# Recognition of a Bacillota antitoxin by an antibody Fv

The target is an antitoxin from Bacillota: MKRSDKERLKKIVATWESLKAEMHKRGITPELLLEDEFSQWAVTTPLYNIGEQVYQLSPEFKASYPEQPWNMVAGLRHRLVHDYDGINWSIIVEVLFEDMEPFVTAVNAILAGM

The starting Fv, with its heavy (H:) and light (L:) chains each numbered sequentially: VH: QVQLQESGPGLVKPSETLSLTCTVSGFSREYAFYHWVRQAPGKGLEWLGVISTLGKTNYNTPFTSRLTISVDTSKNQFSLKLSSVTAADTAVYYCARSDLLALAHWGQGTLVTVSS VL: EIVLTQSPDFQSVTPKEKVTITCRASQSVDAALHWYQQKPDQSPKLLIKHVSSLESGIPSRFSGSGSGTDFTLTINSLEAEDAATYYCQQGYDTQWTFGQGTKLEIK

Co-folded model of the target and the binder:
């Protein structure tokens, strides 16, 4: 495990926890994310940064945990900069409210074993 | 785990509307994507479209004038209507749910035959 | 429309041999490329998601690789139950597409 991989995992967790807290504080809901550009902007940069941290994880580290959705999370960088007829925000809602917490929980478990 | 089951008439007359329902049971997600995919006899898979639990749809371009997908989250159902059918619409119709943007859960499929 | 072209269309294979199926996209799909298995009279089953992530319950003899436009499904010691049709599928853009399929038969 490279030291840089460990630091990237910590950044992923920290960014997600900060985003989650801000979404709660500002009342950002799935319905708001479909319609409100301010809410969309608010979640875009944190998600892009998480995607970039996952992209930069070493291939050997990601190969050690092949069950994790590394490629899907890294792909957020592309989905957040391309709006395909509004369907992308339905996808981001799923990621934010269904997928990210299990992913970050798995990342925390990996960190604890380090 | 999650199960999907297609239901609807197996025979539809040409020029009429094909109508199917997919019932979702087992552990469900509040925010999910539900798809329709079809397969003509002896042919490959053809994606028809998707609906989110929030009601957003996206259809395969050739079908945009004939296809309607809808969702009723209170009944855990989503549906397909394909208007003005011809013999070319004879196929097995699958409903599916994507997880992590991949089609992880499939119904058994139901054959719909378009014939007079 | 992103066209996925699989090769070969059909292959007759011997048990315990290594089998390789390719999928080529008409433009980059990044890593949004998935593989499905379909046995006669059955629904498709997800094997591999996002190029290389093995779906839960799928035997480890299945693997995927590639990026961008060129992708490979590998079966590293074919079993008799692997006789099926295999499809690649892209989920990169809003118009999801499948490859035409590759049928494997046991000889």
């Amino acid at each position: 495990m490279k030291r840089s991989d460990k630091e990237r995992l910590k950044k992923i967790v920290a960014t997600w926890e900060s985003l989650k807290a801000e979404m709660h504080k500002r009342g950002i809901t799935p319905e708001l994310l479909l319609e409100d550009e301010f809410s969309q902007w608010a979640v875009t940069t944190p998600l892009y940064n998480i995607g970039e941290q996952v992209y930069q994880l070493s291939p050997e580290f990601k190969a050690s945990y092949p069950e994790q959705p590394w490629n899907m999370v890294a792909g957020l960088r592309h989905r957040l900069v391309h709006d395909y007829d509004g369907i992308n925000w339905s996808i981001i809602v799923e990621v934010l409210f269904e997928d990210m917490e299990p992913f970050v929980t798995a990342v925390n478990a990996i960190l604890a074993g380090m | 785990q999650v199960q999907l089951q297609e239901s609807g008439p197996g025979l539809v007359k040409p020029s009429e509307t094909l109508s199917l329902t997919c019932t979702v049971s087992g552990f469900s997600r509040e925010y999910a994507f539900y798809h329709w995919v079809r397969q003509a006899p002896g042919k490959g898979l053809e994606w028809l479209g998707v609906i989110s639990t929030l009601g957003k749809t996206n259809y395969n371009t050739p079908f945009t004038s004939r296809l309607t997908i809808s969702v009723d989250t209170s009944k855990n159902q989503f549906s397909l209507k394909l208007s003005s059918v011809t013999a070319a619409d004879t196929a097995v119709y699958y409903c599916a749910r994507s997880d992590l943007l991949a089609l992880a859960h499939w119904g058994q499929g139901t054959l719909v035959t378009v014939s007079s | 429309e992103i066209v996925l072209t699989q090769s070969p269309d059909f292959q007759s294979v011997t048990p315990k041999e290594k089998v390789t199926i390719t999928c080529r996209a008409s433009q980059s799909v990044d890593a949004a490329l998935h593989w499905y298995q379909q046995k006669p009279d059955q629904s498709p089953k997800l094997l591999i998601k996002h190029v290389s992530s093995l779906e839960s319950g799928i035997p480890s003899r299945f693997s995927g690789s590639g990026s961008g436009t060129d992708f490979t499904l590998t079966i590293n010691s074919l079993e008799a139950e692997d006789a099926a049709t295999y499809y690649c599928q892209q989920g990169y853009d809003t118009q999801w597409t499948f490859g035409q399929g590759t049928k494997l038969e046991i000889k």

All structures, and all judgments of whether a change strengthens, weakens or maintains binding, are computed rather than measured.

## CDR-H1 and the target helix around Glu94

H:Tyr31Arg + L:Val51Tyr scores far below the starting design, which remains the reference, the best design so far. H:Tyr31 lies against target Pro30, Val93, Phe97 and Glu98, whereas L:Val51 only grazes target Asn71. Arginine may suit that largely nonpolar patch poorly, but the mutant cannot be placed reliably and neither substitution is tested alone.

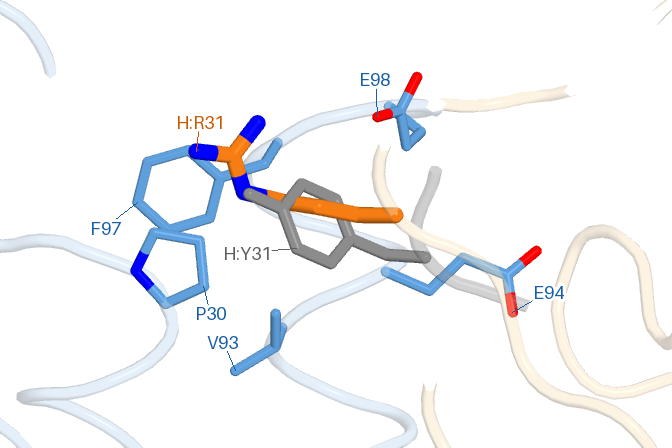
H:Tyr31Arg near target Pro30, Val93, Phe97 and Glu98, with the old side chain gray, the new one orange and target residues blue. Dashes in these pictures mark polar contacts in a single prediction; the text follows the consensus of the predictions, so the two can differ.

H:Phe33Leu gives a large predicted gain and becomes the reference. Phenylalanine contacts target Ile87, Ser90, Ile91 and Glu94. Leucine keeps only Glu94, but H:Val50 and H:Lys56 now reach target Ile87. The smaller side chain may let the neighbouring loop settle closer.

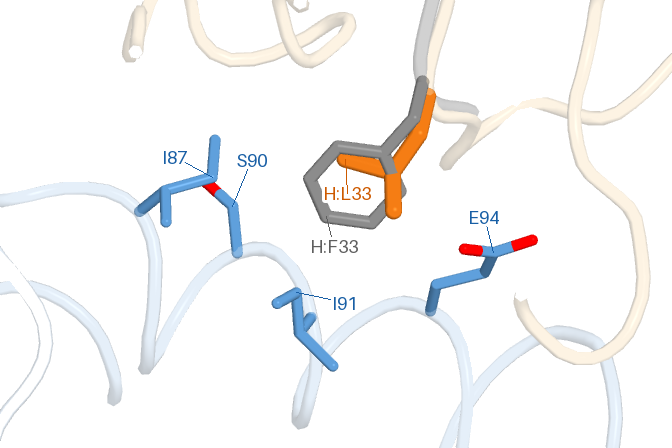
H:Phe33Leu with target Ile87, Ser90, Ile91 and Glu94.

## CDR-H2 and CDR-L2

H:Lys56His + L:His50Tyr is less likely to bind, by the model, and is set aside. H:His56 retains target Leu34 but gives up Gly86 and Ile87, perhaps because it is shorter than lysine. L:Tyr50 reproduces the contacts with target Asn71 and Met72, although H:Leu100 leaves target Pro69. Either substitution could be responsible.

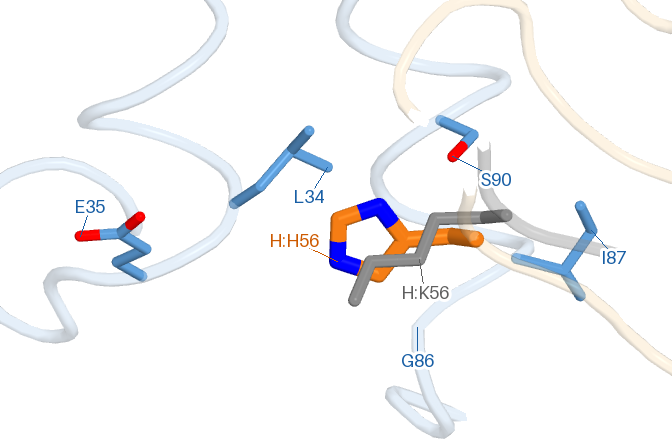
H:Lys56His with target Leu34, Gly86 and Ile87.

H:Val50Asp + L:Ser52Asn scores above the reference and replaces it. L:Ser52 scarcely reaches target Asn71, whereas the longer asparagine hydrogen-bonds to it. H:Asp50 loses valine's contact with target Ile87, while H:Leu54 gains target Pro30 and Glu31. The new hydrogen bond is a plausible contributor, but its effect cannot be separated from the heavy-chain changes.

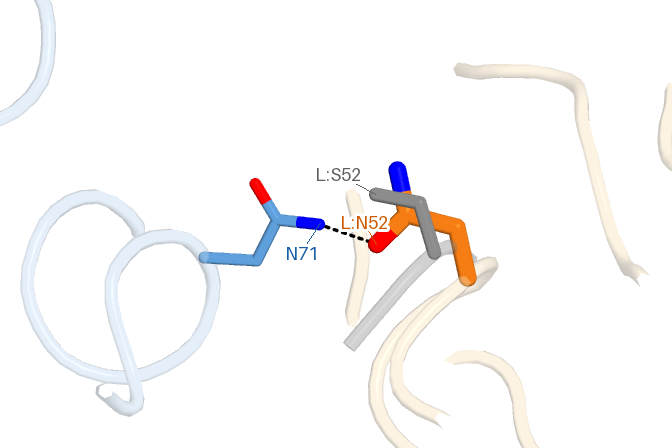
L:Ser52Asn beside target Asn71.

H:Lys56Leu + L:Tyr92Asn scores level with the reference and, like any tie, is not carried forward. Leucine meets target Leu34 as lysine does. L:Asn92 loses tyrosine's contacts with target His78 and Arg79, but a new salt bridge from L:Asp93 to Arg79 may compensate.

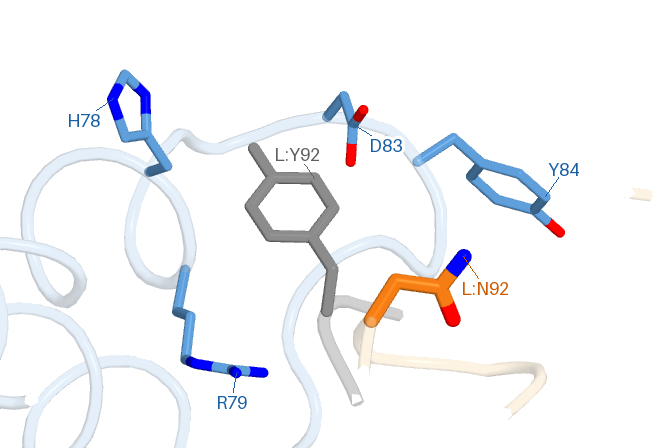
L:Tyr92Asn with target His78, Arg79, Asp83 and Tyr84.

H:Ser52Val brings no predicted change. Serine only brushes target Ser90, and valine is similarly marginal against Ser90 and Leu34, so the hydroxyl appears dispensable.

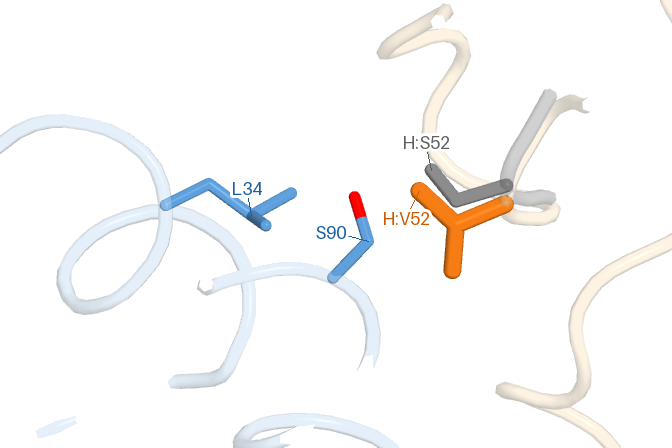
H:Ser52Val near target Leu34 and Ser90.

## CDR-H3 and its surroundings

With H:Ser98Gly, the Fv is about as likely to bind as before, by the model. Both residues sit at the edge of contact with target Glu94, so removing the side chain probably sacrifices little.

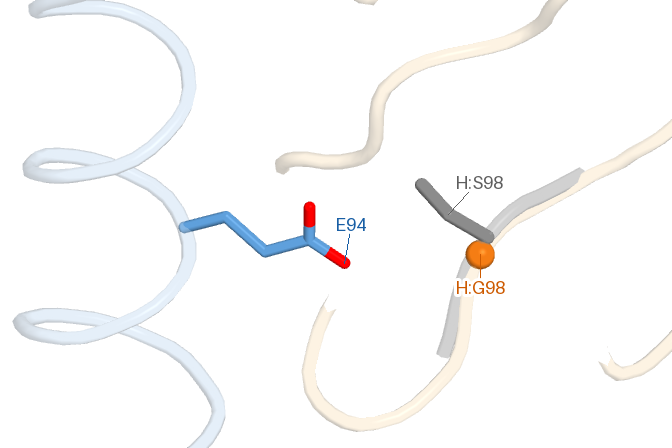
H:Ser98Gly near target Glu94.

H:Ser52Arg + H:Leu100His + L:Asp30Ser produces a large predicted loss and is dropped. The arginine hydrogen-bonds to target Ser90, and the histidine adds target Met72 to leucine's partners, Pro69 and Asp99. However, L:Ser30 lacks aspartate's salt bridge to target Arg77 and hydrogen bond to His78, and H:Leu54 leaves target Pro30 and Leu34. The salt bridge also disappears in neutral mutants, so crowding by arginine or the polarity of histidine seems a likelier cause.

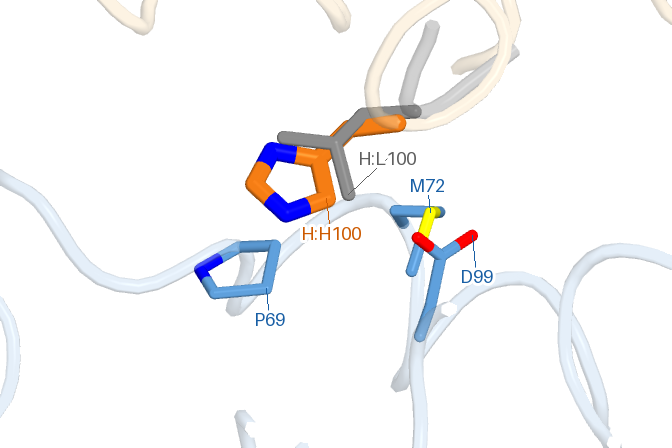
H:Leu100His with target Pro69, Met72 and Asp99.

H:Leu101Gln + L:Ser53Val ties with the reference. Leucine rests on target Met72, Ile91 and Val95, of which the polar glutamine keeps only Ile91. Neighbouring H:Leu100 picks up Met72, possibly offsetting this. L:Val53, like serine, only skims the target.

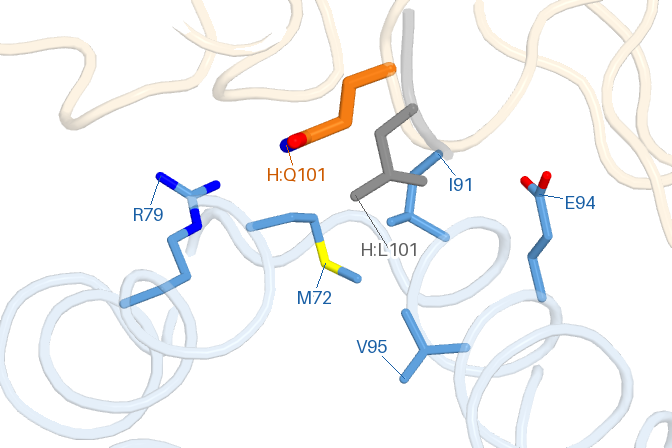
H:Leu101Gln with target Met72, Ile91 and Val95.

Neither gain nor loss is predicted for H:Glu30Arg + H:Ser52Val + H:Ser98Thr. H:Arg30 keeps the hydrogen bond to target Glu98, which uses the backbone and so can survive a charge reversal. H:Val52 now rests against target Ser90 and H:Thr98 hydrogen-bonds to target Glu94. Any benefit may be cancelled as H:Asp99 approaches the like-charged target Asp99.

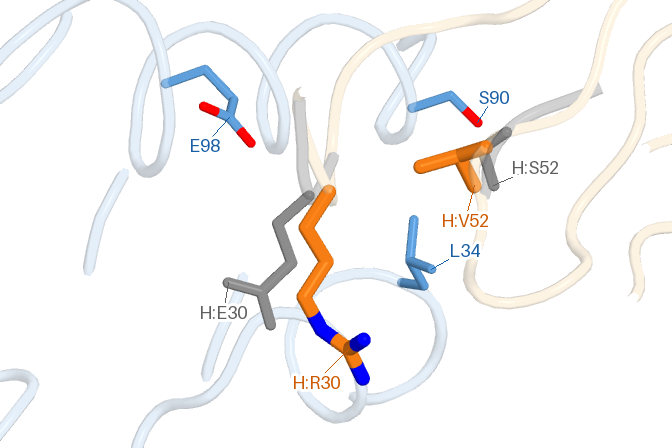
H:Glu30Arg + H:Ser52Val with target Leu34, Ser90 and Glu98.

H:Leu100Ile + H:Leu101Asn scores about the same as the reference. The asparagine largely withdraws from target Met72, Ile91 and Val95. The isoleucine leaves target Pro69 but takes up Met72, Glu94 and Val95, suggesting that one hydrophobic residue can cover for its neighbour.

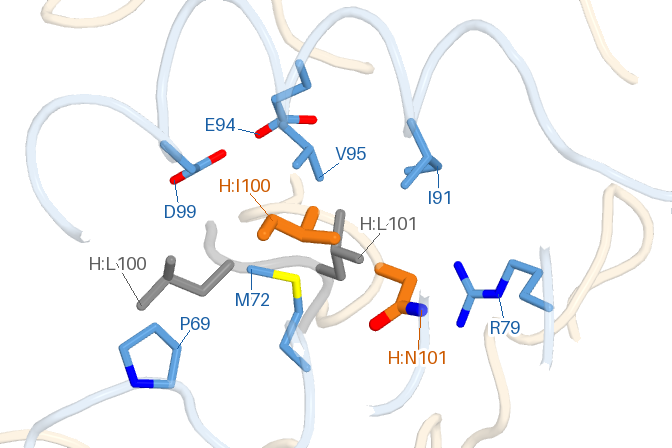
H:Leu100Ile + H:Leu101Asn with target Pro69, Met72, Ile91 and Val95.

## The flanking heavy- and light-chain loops

H:Glu30Thr + L:Asp93Ser leaves predicted binding unchanged. Threonine preserves the backbone hydrogen bond to target Glu98, and serine gives up only a glancing contact with target Asn88. Neither acidic side chain seems necessary.

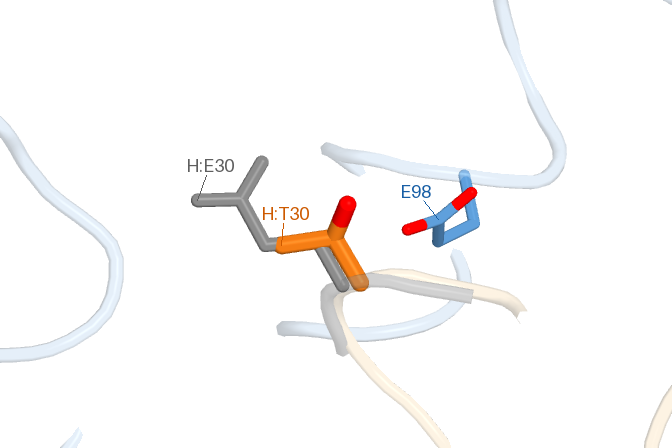
H:Glu30Thr beside target Glu98.

H:Ser52Tyr scores below the reference and is discarded. Where serine hardly meets the target, the ring contacts Leu34, Ser90, Val93 and Glu94. Meanwhile H:Tyr31 loses target Val93 and Phe97, and H:Glu30 loses its bond to target Glu98. The added bulk apparently competes with CDR-H1 in a way that valine does not.

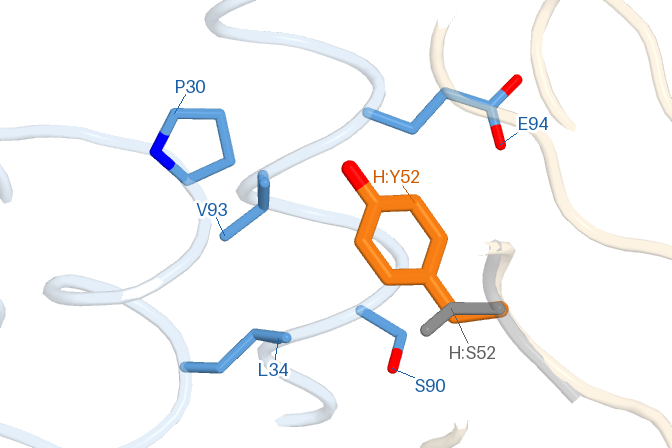
H:Ser52Tyr with target Leu34, Ser90, Val93 and Glu94.

H:Lys56Gln + L:Ser53Leu + L:Asp93Ser is more likely to bind, by the model, and becomes the reference. L:Leu53 lies along target Glu67, Gln68 and Pro69, where serine only grazes Pro66. H:Gln56 keeps target Leu34, and L:Ser93 has no lasting partner. H:Tyr31 also shifts from target Pro30 and Phe97 toward Ser90 and Glu94. The leucine's larger surface may help, but its share is not isolated.

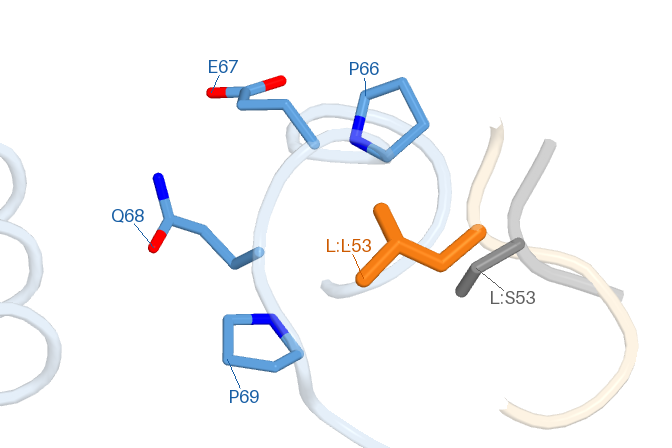
L:Ser53Leu with target Pro66, Glu67, Gln68 and Pro69.

For H:Arg29Tyr + H:Leu54Val + L:His50Ala, the predicted loss is large and the reference stands. Beforehand, H:Arg29 forms salt bridges with target Glu94, Glu98 and Asp99, H:Leu54 covers target Pro30, Glu31 and Leu34, and L:His50 meets target Asn71 and Met72. Removing a positive charge from that acidic cluster is probably costly, but with three substitutions and no dependable model of the complex, the cause remains open.

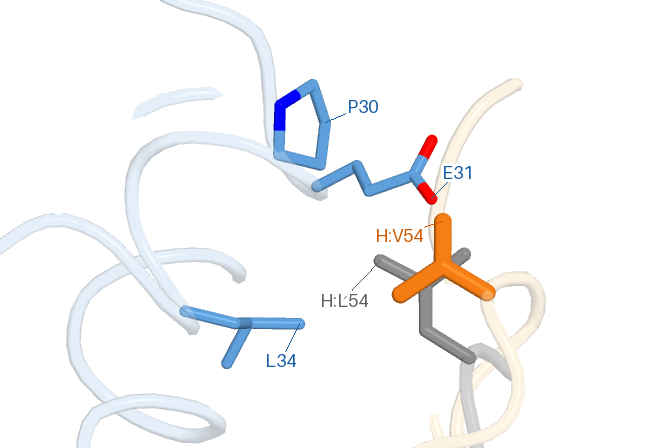
H:Leu54Val near target Pro30, Glu31 and Leu34.

L:Leu53Asp + L:Tyr92Glu scores on a par with the reference. The aspartate abandons target Glu67, Gln68 and Pro69, while the glutamate keeps tyrosine's contacts and adds a hydrogen bond to target His78. Either the effects offset each other or the leucine matters less than its contacts suggest.

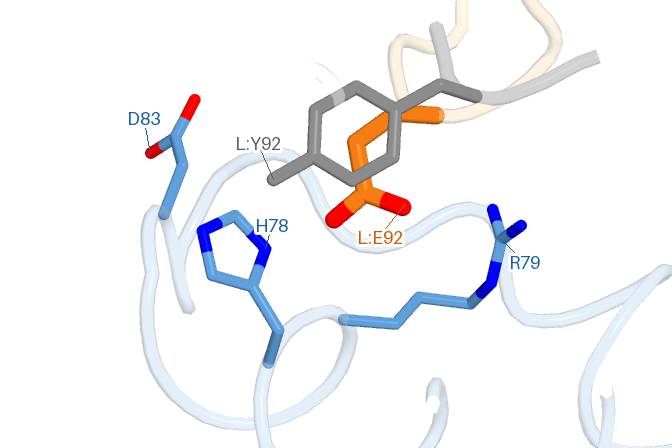
L:Tyr92Glu with target His78, Arg79 and Asp83.

## The whole interface

The highest-ranked design carries H:Phe33Leu + H:Val50Asp + H:Lys56Gln + L:Ser52Asn + L:Ser53Leu + L:Asp93Ser. It scores far above the start, and its interface is predicted with confidence.

Its sequence: VH: QVQLQESGPGLVKPSETLSLTCTVSGFSREYALYHWVRQAPGKGLEWLGDISTLGQTNYNTPFTSRLTISVDTSKNQFSLKLSSVTAADTAVYYCARSDLLALAHWGQGTLVTVSS VL: EIVLTQSPDFQSVTPKEKVTITCRASQSVDAALHWYQQKPDQSPKLLIKHVNLLESGIPSRFSGSGSGTDFTLTINSLEAEDAATYYCQQGYSTQWTFGQGTKLEIK

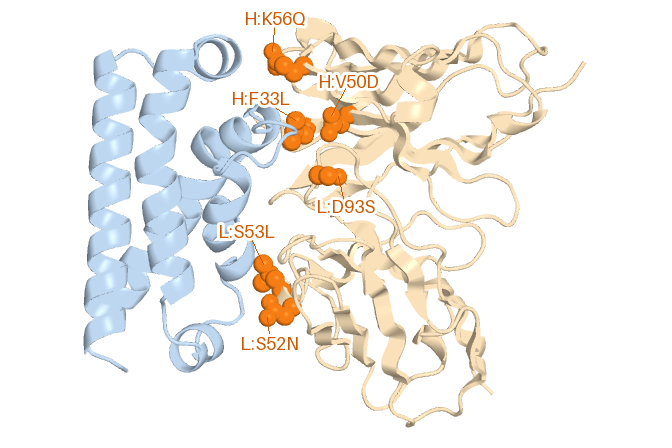
The final complex, with the target pale blue, the binder pale orange and side chains that differ from the start as orange spheres.

Along the target helix from Ser90 to Asp99, the predictions favor a positive H:Arg29 facing the acidic cluster, an aromatic H:Tyr31, and H:Leu33 in place of phenylalanine. Only the last preference is shown by a single substitution. They also favor keeping H:Leu54 against target Pro30 and Leu34, and an aliphatic side chain at H:100, which seems able to cover target Met72 when H:101 turns polar.

On the light chain, the favored design offers L:His50 and a hydrogen-bonding L:Asn52 to target Asn71 and, with less certain benefit, L:Leu53 to the adjacent target loop. Positions H:30, H:98 and L:92 tolerate varied side chains. The predictions argue against bulk at H:52, where serine or valine suffices, and caution against replacing H:Arg29 or H:Tyr31. Extra contacts at one position are a poor guide when they cost its neighbours their own.